# Fitting a nanobody to a charged patch of loops

A surface made of loops and charged side chains poses an awkward chemical problem. Water already solvates its polar groups well, so a binder has to replace whatever hydrogen bonds it displaces while finding enough nonpolar surface to bury. The site here, on 2,3,4,5-tetrahydropyridine-2,6-dicarboxylate N-acetyltransferase from Cytophagales, mixes aspartates, basic residues and exposed backbone with a tyrosine.

Target sequence: MYIYGASGHGRVIIDLIESFEKIHGIFDDNPEKQEILGYPVLGAIPNHFIFKSSLFIAIGDNATRRRIALDLEDRVRFANIIHDSAIFSKRAYLGSGCVVMEGAIVKVNSTLGDQVIVNTGASIDHDCNIGDYVHIAPQATLCGGINVGEGSLIGANAIILPGVQIGKWCTVGAGSIVHQDIPDGHKWIGNKVMPQPVPMVVGK

The binder is a nanobody, numbered sequentially along its chain rather than by an antibody scheme.

Starting design: QVQLVESGGGLVQAEGSLRLSCLVSGDISNVQRMGWYRQAPGKQREFVARIWPNGFLDYADSVRGRFTISKDNSKKTLYLQMGSLQPEDTAVYYCRLQSYDTYWGQGTQVTVSS

Every structure and outcome here comes from computational prediction, not measurement.

In the starting model, the binder's Arg33, Arg50, Asp61 and Asp101 form salt bridges with the target's Asp114, Asp132, Lys168 and Arg77, respectively. Binder Trp52 lies against target residues Thr111 to Gly113. Each mutant is built on the running best and compared with it.

## CDR2 and its CDR1 neighbor

Suppose someone swaps in P53A. Is that an upgrade for binding?

Prediction: No, a downgrade. Pro53, in CDR2, rests against the target's Tyr93, and with alanine the model finds no convincing way to dock the binder. Proline both offers a nonpolar ring and restrains the backbone, and either may matter in this version of the loop. The starting design stays.

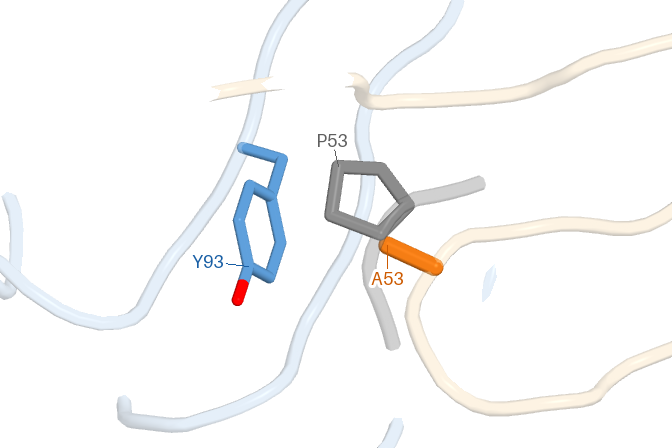
P53A beside target Tyr93, with the old side chain in gray, the new one in orange and the target in blue. Dashes in these pictures mark polar contacts in a single prediction; some don't hold up in repeat predictions, and the text doesn't count them.

Does L57I disrupt the binder's association with the target?

Prediction: No, association is promoted. Neither leucine nor isoleucine keeps a lasting target contact at this CDR2 position, but other residues adjust. Binder Trp52 reaches target Tyr93, and binder Gln98 hydrogen-bonds to the backbone of target Gly95. Binder Asn54 settles against target Asn109, giving up its hydrogen bond to Asn129. The β-branched side chain may help indirectly by shaping the strand. L57I joins the running best.

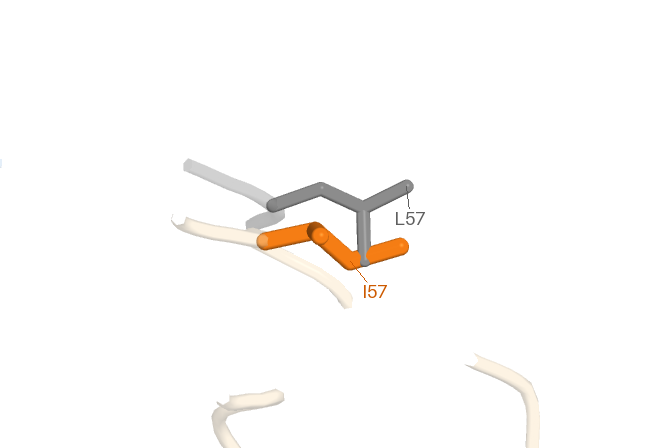
L57I, with no target residue near enough to be drawn.

Would Q32N count as an affinity-maturing change?

Prediction: No, it erodes affinity. Gln32, in CDR1, hydrogen-bonds to the backbone of target Leu94. Asparagine keeps that bond, but the binder shifts, losing the three contacts that came with L57I, while its Arg33 picks up target Asp132. An amide one carbon shorter may have to pull the binder out of place to reach the same partner.

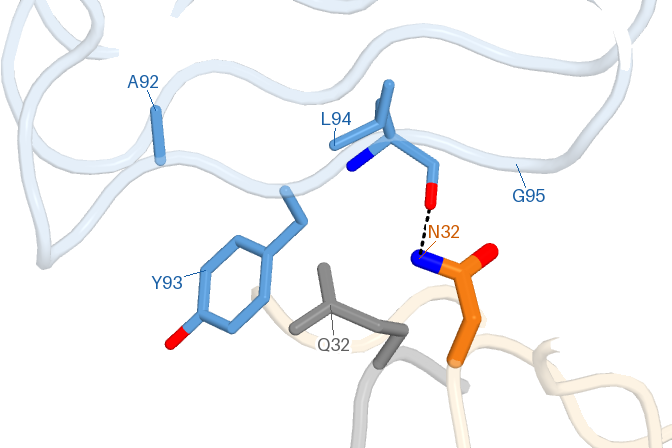
Q32N beside target Ala92, Tyr93, Leu94 and Gly95.

True or false: Q32D/R50P would outperform the running best in binding the target.

Prediction: False, it would underperform badly. No reliable pose emerges. The mutations replace both Gln32, bonded to the backbone of target Leu94, and CDR2's Arg50, paired with target Asp132. Aspartate cannot normally donate a side-chain hydrogen bond, and proline is uncharged and ill suited to a strand. Either could be responsible.

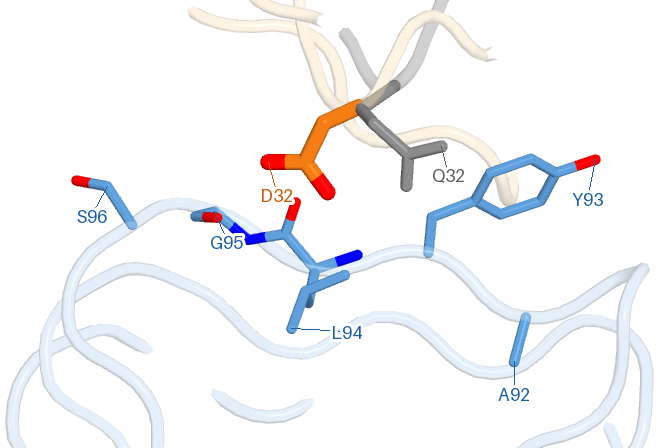
Q32D, laid onto the earlier design's pose, beside target residues Ala92 to Ser96.

If P53A/D58E goes in, is that an upgrade?

Prediction: Yes, an upgrade. Ala53 leans on target Tyr93 as proline did, and binder Asn54 gains a hydrogen bond to target Asn109. Position 58, also in CDR2, has no stable target contact as either aspartate or glutamate. P53A fared poorly alone, but it now has both Ile57 and Glu58 for company, so its effect may depend on context. Neither mutation can take sole credit, and both are carried forward.

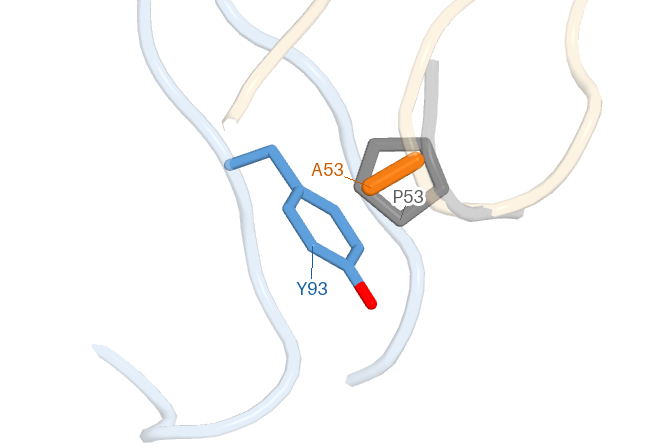
P53A, from the P53A/D58E mutant, next to target Tyr93.

## Around the target's Asp132 and Asn129

Does R50K disrupt association with the target?

Prediction: Yes, association is disrupted. Binder Arg50 forms a salt bridge with target Asp132, which lysine only grazes. The pose moves and binder Arg33 takes up Asp132. The binder also loses the Arg45 salt bridge to target Asp74 and the Trp52 contact with Tyr93, and its Gln32 switches from the backbone of target Leu94 to that of Leu112. Positive charge alone seems insufficient, perhaps because arginine's longer reach and forked guanidinium suit this carboxylate.

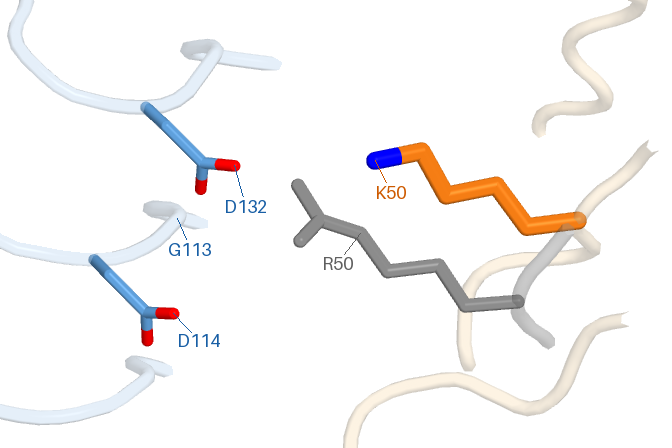
R50K with target Gly113, Asp114 and Asp132.

Is R50Y/Y100E an affinity-maturing change?

Prediction: No, it erodes affinity. Tyr50 gives up the bridge to target Asp132. In CDR3, Tyr100 had lain against target Arg77 and hydrogen-bonded to it, whereas glutamate finds no steady partner despite its complementary charge. The binder slides much as it does with R50K, which points toward position 50, though Y100E may contribute.

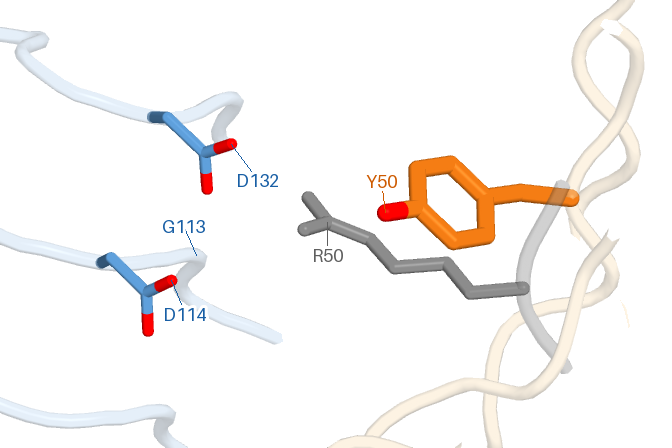
R50Y near target Gly113, Asp114 and Asp132.

True or false: F56K/Y100H would outperform the running best.

Prediction: False, it would underperform. Phe56, in CDR2, rests on target Asn129. Lysine keeps that contact and adds hydrogen bonds to Asn129 and the backbone of target Asn109. Meanwhile, His100 scarcely reaches target Arg77, which tyrosine held. The cost cannot be assigned to one mutation, but extra hydrogen bonds evidently do not guarantee a better prediction.

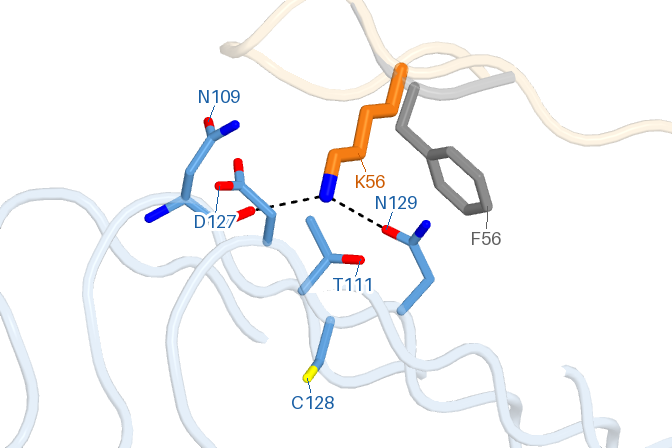
F56K among target Asn109, Thr111, Asp127, Cys128 and Asn129.

Suppose someone swaps in F56Y. Is that an upgrade?

Prediction: No, more of a wash. Tyrosine sits on target Asn129 just as phenylalanine does, and its hydroxyl adds no new bond. A ring of this size appears to serve either way. The running best keeps Phe56.

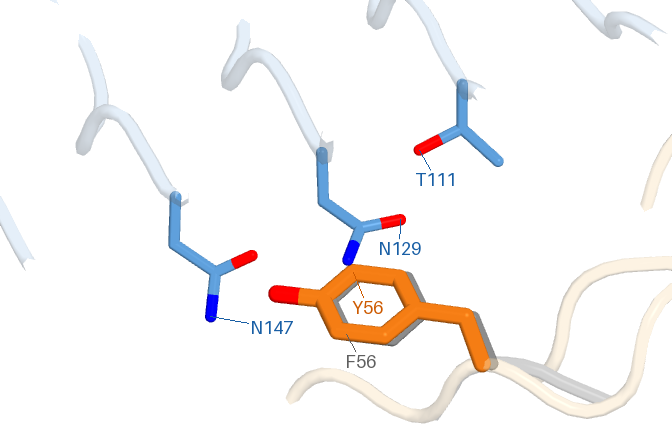
F56Y beside target Thr111, Asn129 and Asn147.

Does F56Q/R96Y disrupt association?

Prediction: Yes, association is disrupted. Gln56 stays against target Asn129 and adds a hydrogen bond to it. In CDR3, Arg96 only brushed target Asp114, and tyrosine makes no lasting contact. Losing the ring at 56, losing a positive charge near the aspartate, or both could account for the decline.

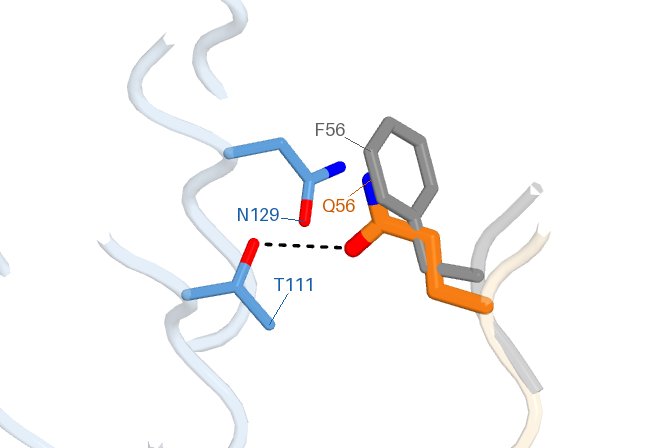
F56Q next to target Thr111 and Asn129.

Would F56W be considered affinity-maturing?

Prediction: No, it erodes affinity. Tryptophan covers target Asn147 as well as Asn129, but the binder is displaced. Its Arg50 and Arg45 lose their bridges to target Asp132 and Asp74, and its Arg33 again takes Asp132. Since tyrosine is tolerated, the larger indole may be too bulky for the existing pose.

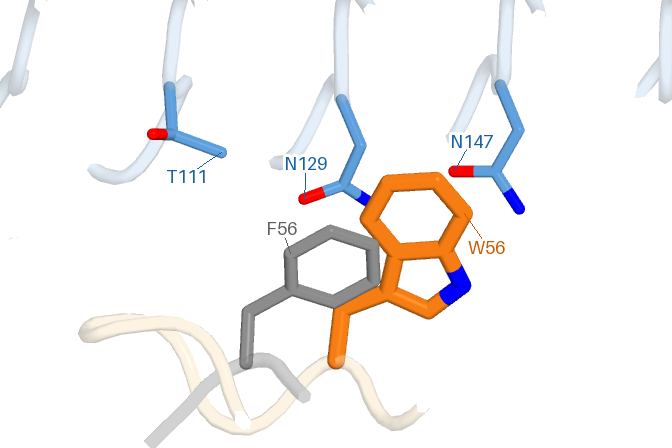
F56W beside target Thr111, Asn129 and Asn147.

True or false: R50F/D101N would outperform the running best.

Prediction: False, it would fall far behind. The model cannot place this binder with confidence. Two salt bridges are removed together, from binder Arg50 to target Asp132 and from CDR3's Asp101 to target Arg77. Both replacements are neutral, and their separate costs cannot be told apart.

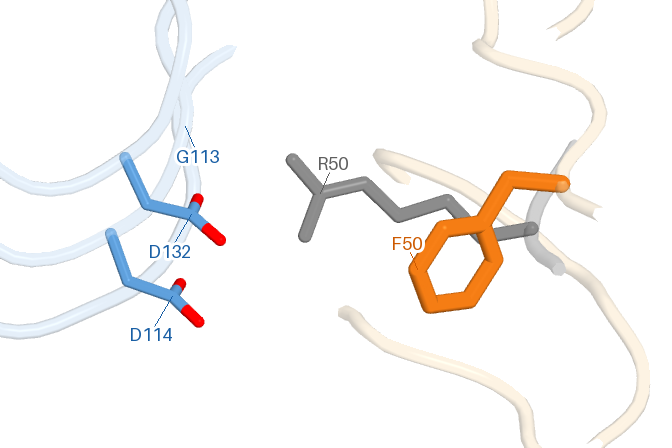
R50F near target Gly113, Asp114 and Asp132.

## The loops facing Tyr93, Asp114 and Arg77

Is swapping in R33S an upgrade for binding?

Prediction: Yes, a large upgrade. Arg33, in CDR1, forms a salt bridge with target Asp114, while serine has no steady target contact. Elsewhere, binder Gln32 gains packing against target Tyr93, and framework Gln44 meets the target's helix, touching Leu70 and hydrogen-bonding to Asp71. Binder Gln98 loses its bond to the backbone of target Gly95.

In the resulting model, binder Arg96 holds Asp114, which it previously only brushed. One reading is that arginines 33, 50 and 96 crowded around two aspartates, and removing one lets the others pair cleanly. Arg33's appearance at Asp132 in the shifted poses fits that idea. R33S joins the running best.

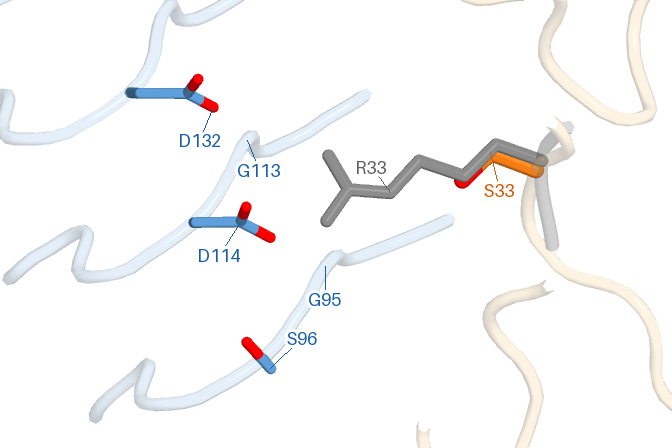
R33S with target Gly95, Ser96, Gly113, Asp114 and Asp132.

Does Q98F/T102S disrupt association?

Prediction: Yes, association is severely disrupted. Both positions are in CDR3. Gln98 lies against target Gly95 and Ser96, and phenylalanine extends that contact to Leu94. Thr102 skims target Ser96, while serine skims both Ser96 and Arg77. These contacts do not explain so large a drop. A nonpolar ring may suit the polar backbone poorly, or threonine may support the loop.

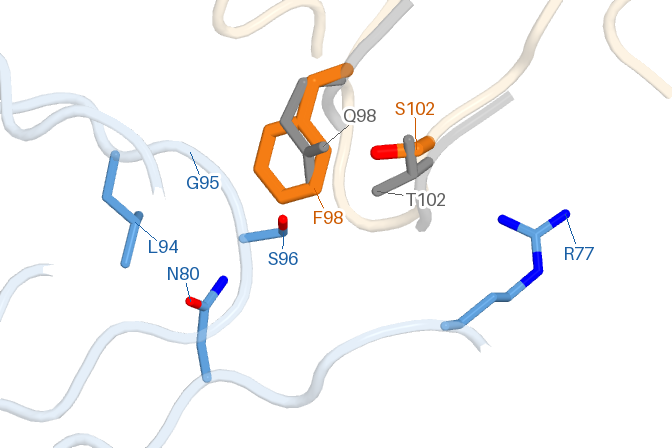
Q98F/T102S with target Arg77, Asn80, Leu94, Gly95 and Ser96.

Would N54Y count as affinity-maturing?

Prediction: No, it erodes affinity. Asn54, in CDR2, touches target Tyr93 and Asn109 and hydrogen-bonds to both the side chain and backbone of Asn109. Tyrosine retains only the Tyr93 contact. A compact amide that can donate and accept hydrogen bonds seems a better match here than a large ring.

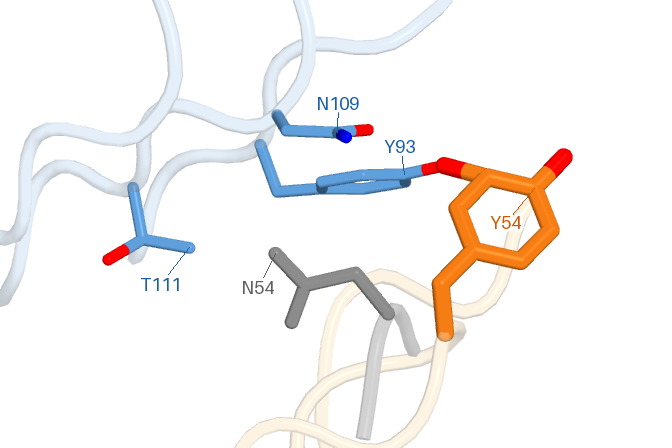
N54Y beside target Tyr93, Asn109 and Thr111.

True or false: R96Y on its own would outperform the running best.

Prediction: False, it would underperform by a wide margin. Binder Arg96 now forms a salt bridge with target Asp114 and a hydrogen bond with target Ser96, and tyrosine keeps neither. With Arg33 gone, the aspartate is probably left without a charged partner.

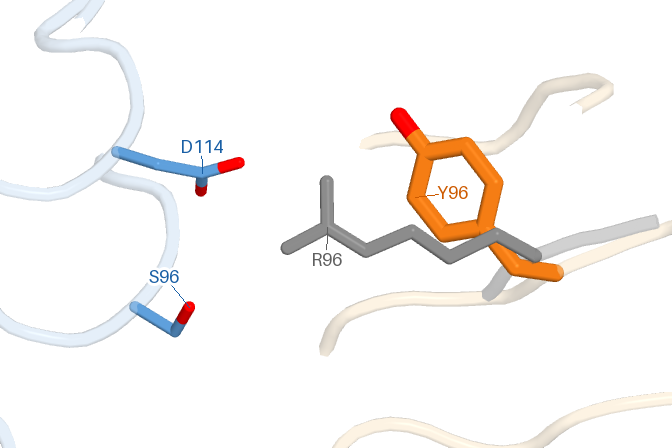
R96Y near target Ser96 and Asp114.

Suppose R96H goes in instead. Is that an upgrade?

Prediction: No, a steep downgrade. Histidine also loses the contacts with target Ser96 and Asp114. It is shorter than arginine and mostly uncharged at neutral pH, so both replacements suggest that this position needs a long, positive side chain.

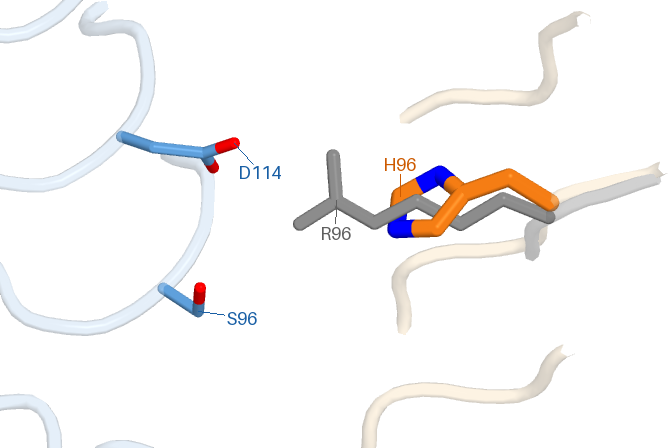
R96H near target Ser96 and Asp114.

Does Y100W disrupt association?

Prediction: No, association is essentially unaffected. In the current pose, binder Tyr100 makes only glancing contact with target Arg77, and tryptophan holds no steady contact at all. There seems to be little to lose in this exchange of rings, and Tyr100 stays.

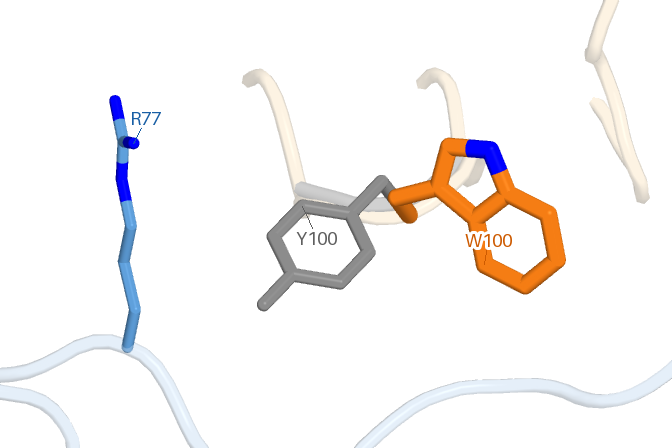
Y100W near target Arg77.

## The whole interface

The best design overall carries R33S/P53A/L57I/D58E. It is predicted to bind far better than the starting design, with a confidently modelled interface.

Final design: QVQLVESGGGLVQAEGSLRLSCLVSGDISNVQSMGWYRQAPGKQREFVARIWANGFIEYADSVRGRFTISKDNSKKTLYLQMGSLQPEDTAVYYCRLQSYDTYWGQGTQVTVSS

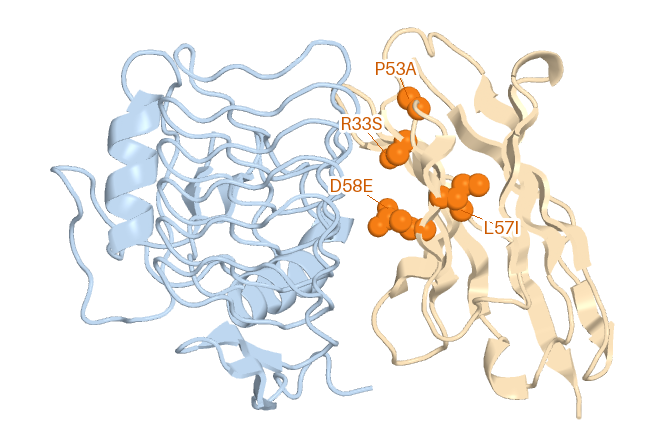
The final complex, with the target in pale blue, the binder in pale orange and the side chains that differ from the start as orange spheres.

The predictions favor one well-placed arginine for each of two target aspartates: binder Arg50 for Asp132 and binder Arg96 for Asp114. Lysine falls short at 50, as do tyrosine and histidine at 96. At neighboring position 33, a small, neutral serine is strongly preferred to a third arginine.

Around the target's Tyr93, the models favor side chains of the right reach: Gln32 for the Leu94 backbone and Asn54 for Asn109. Binder Trp52 spans target Tyr93, Leu94 and Thr111 to Gly113, though it is never varied. Position 56 takes phenylalanine or tyrosine against target Asn129. Ile57 helps without a steady target contact, and Ala53 is supported only alongside Ile57 and Glu58.

Farther out, binder Asp101 and Asp61 pair with target Arg77 and Lys168, binder Gln98 rests on target Gly95 and Ser96, and framework Gln44 and Arg45 engage the target's helix. None of these is tested alone, so keeping them is simply the cautious choice.

The predictions argue against shortening Gln32, placing tyrosine at 54 or tryptophan at 56, and crowding positive charges around the aspartates. An added contact is a poor bargain in these models when it pulls the binder away from the ones it already has.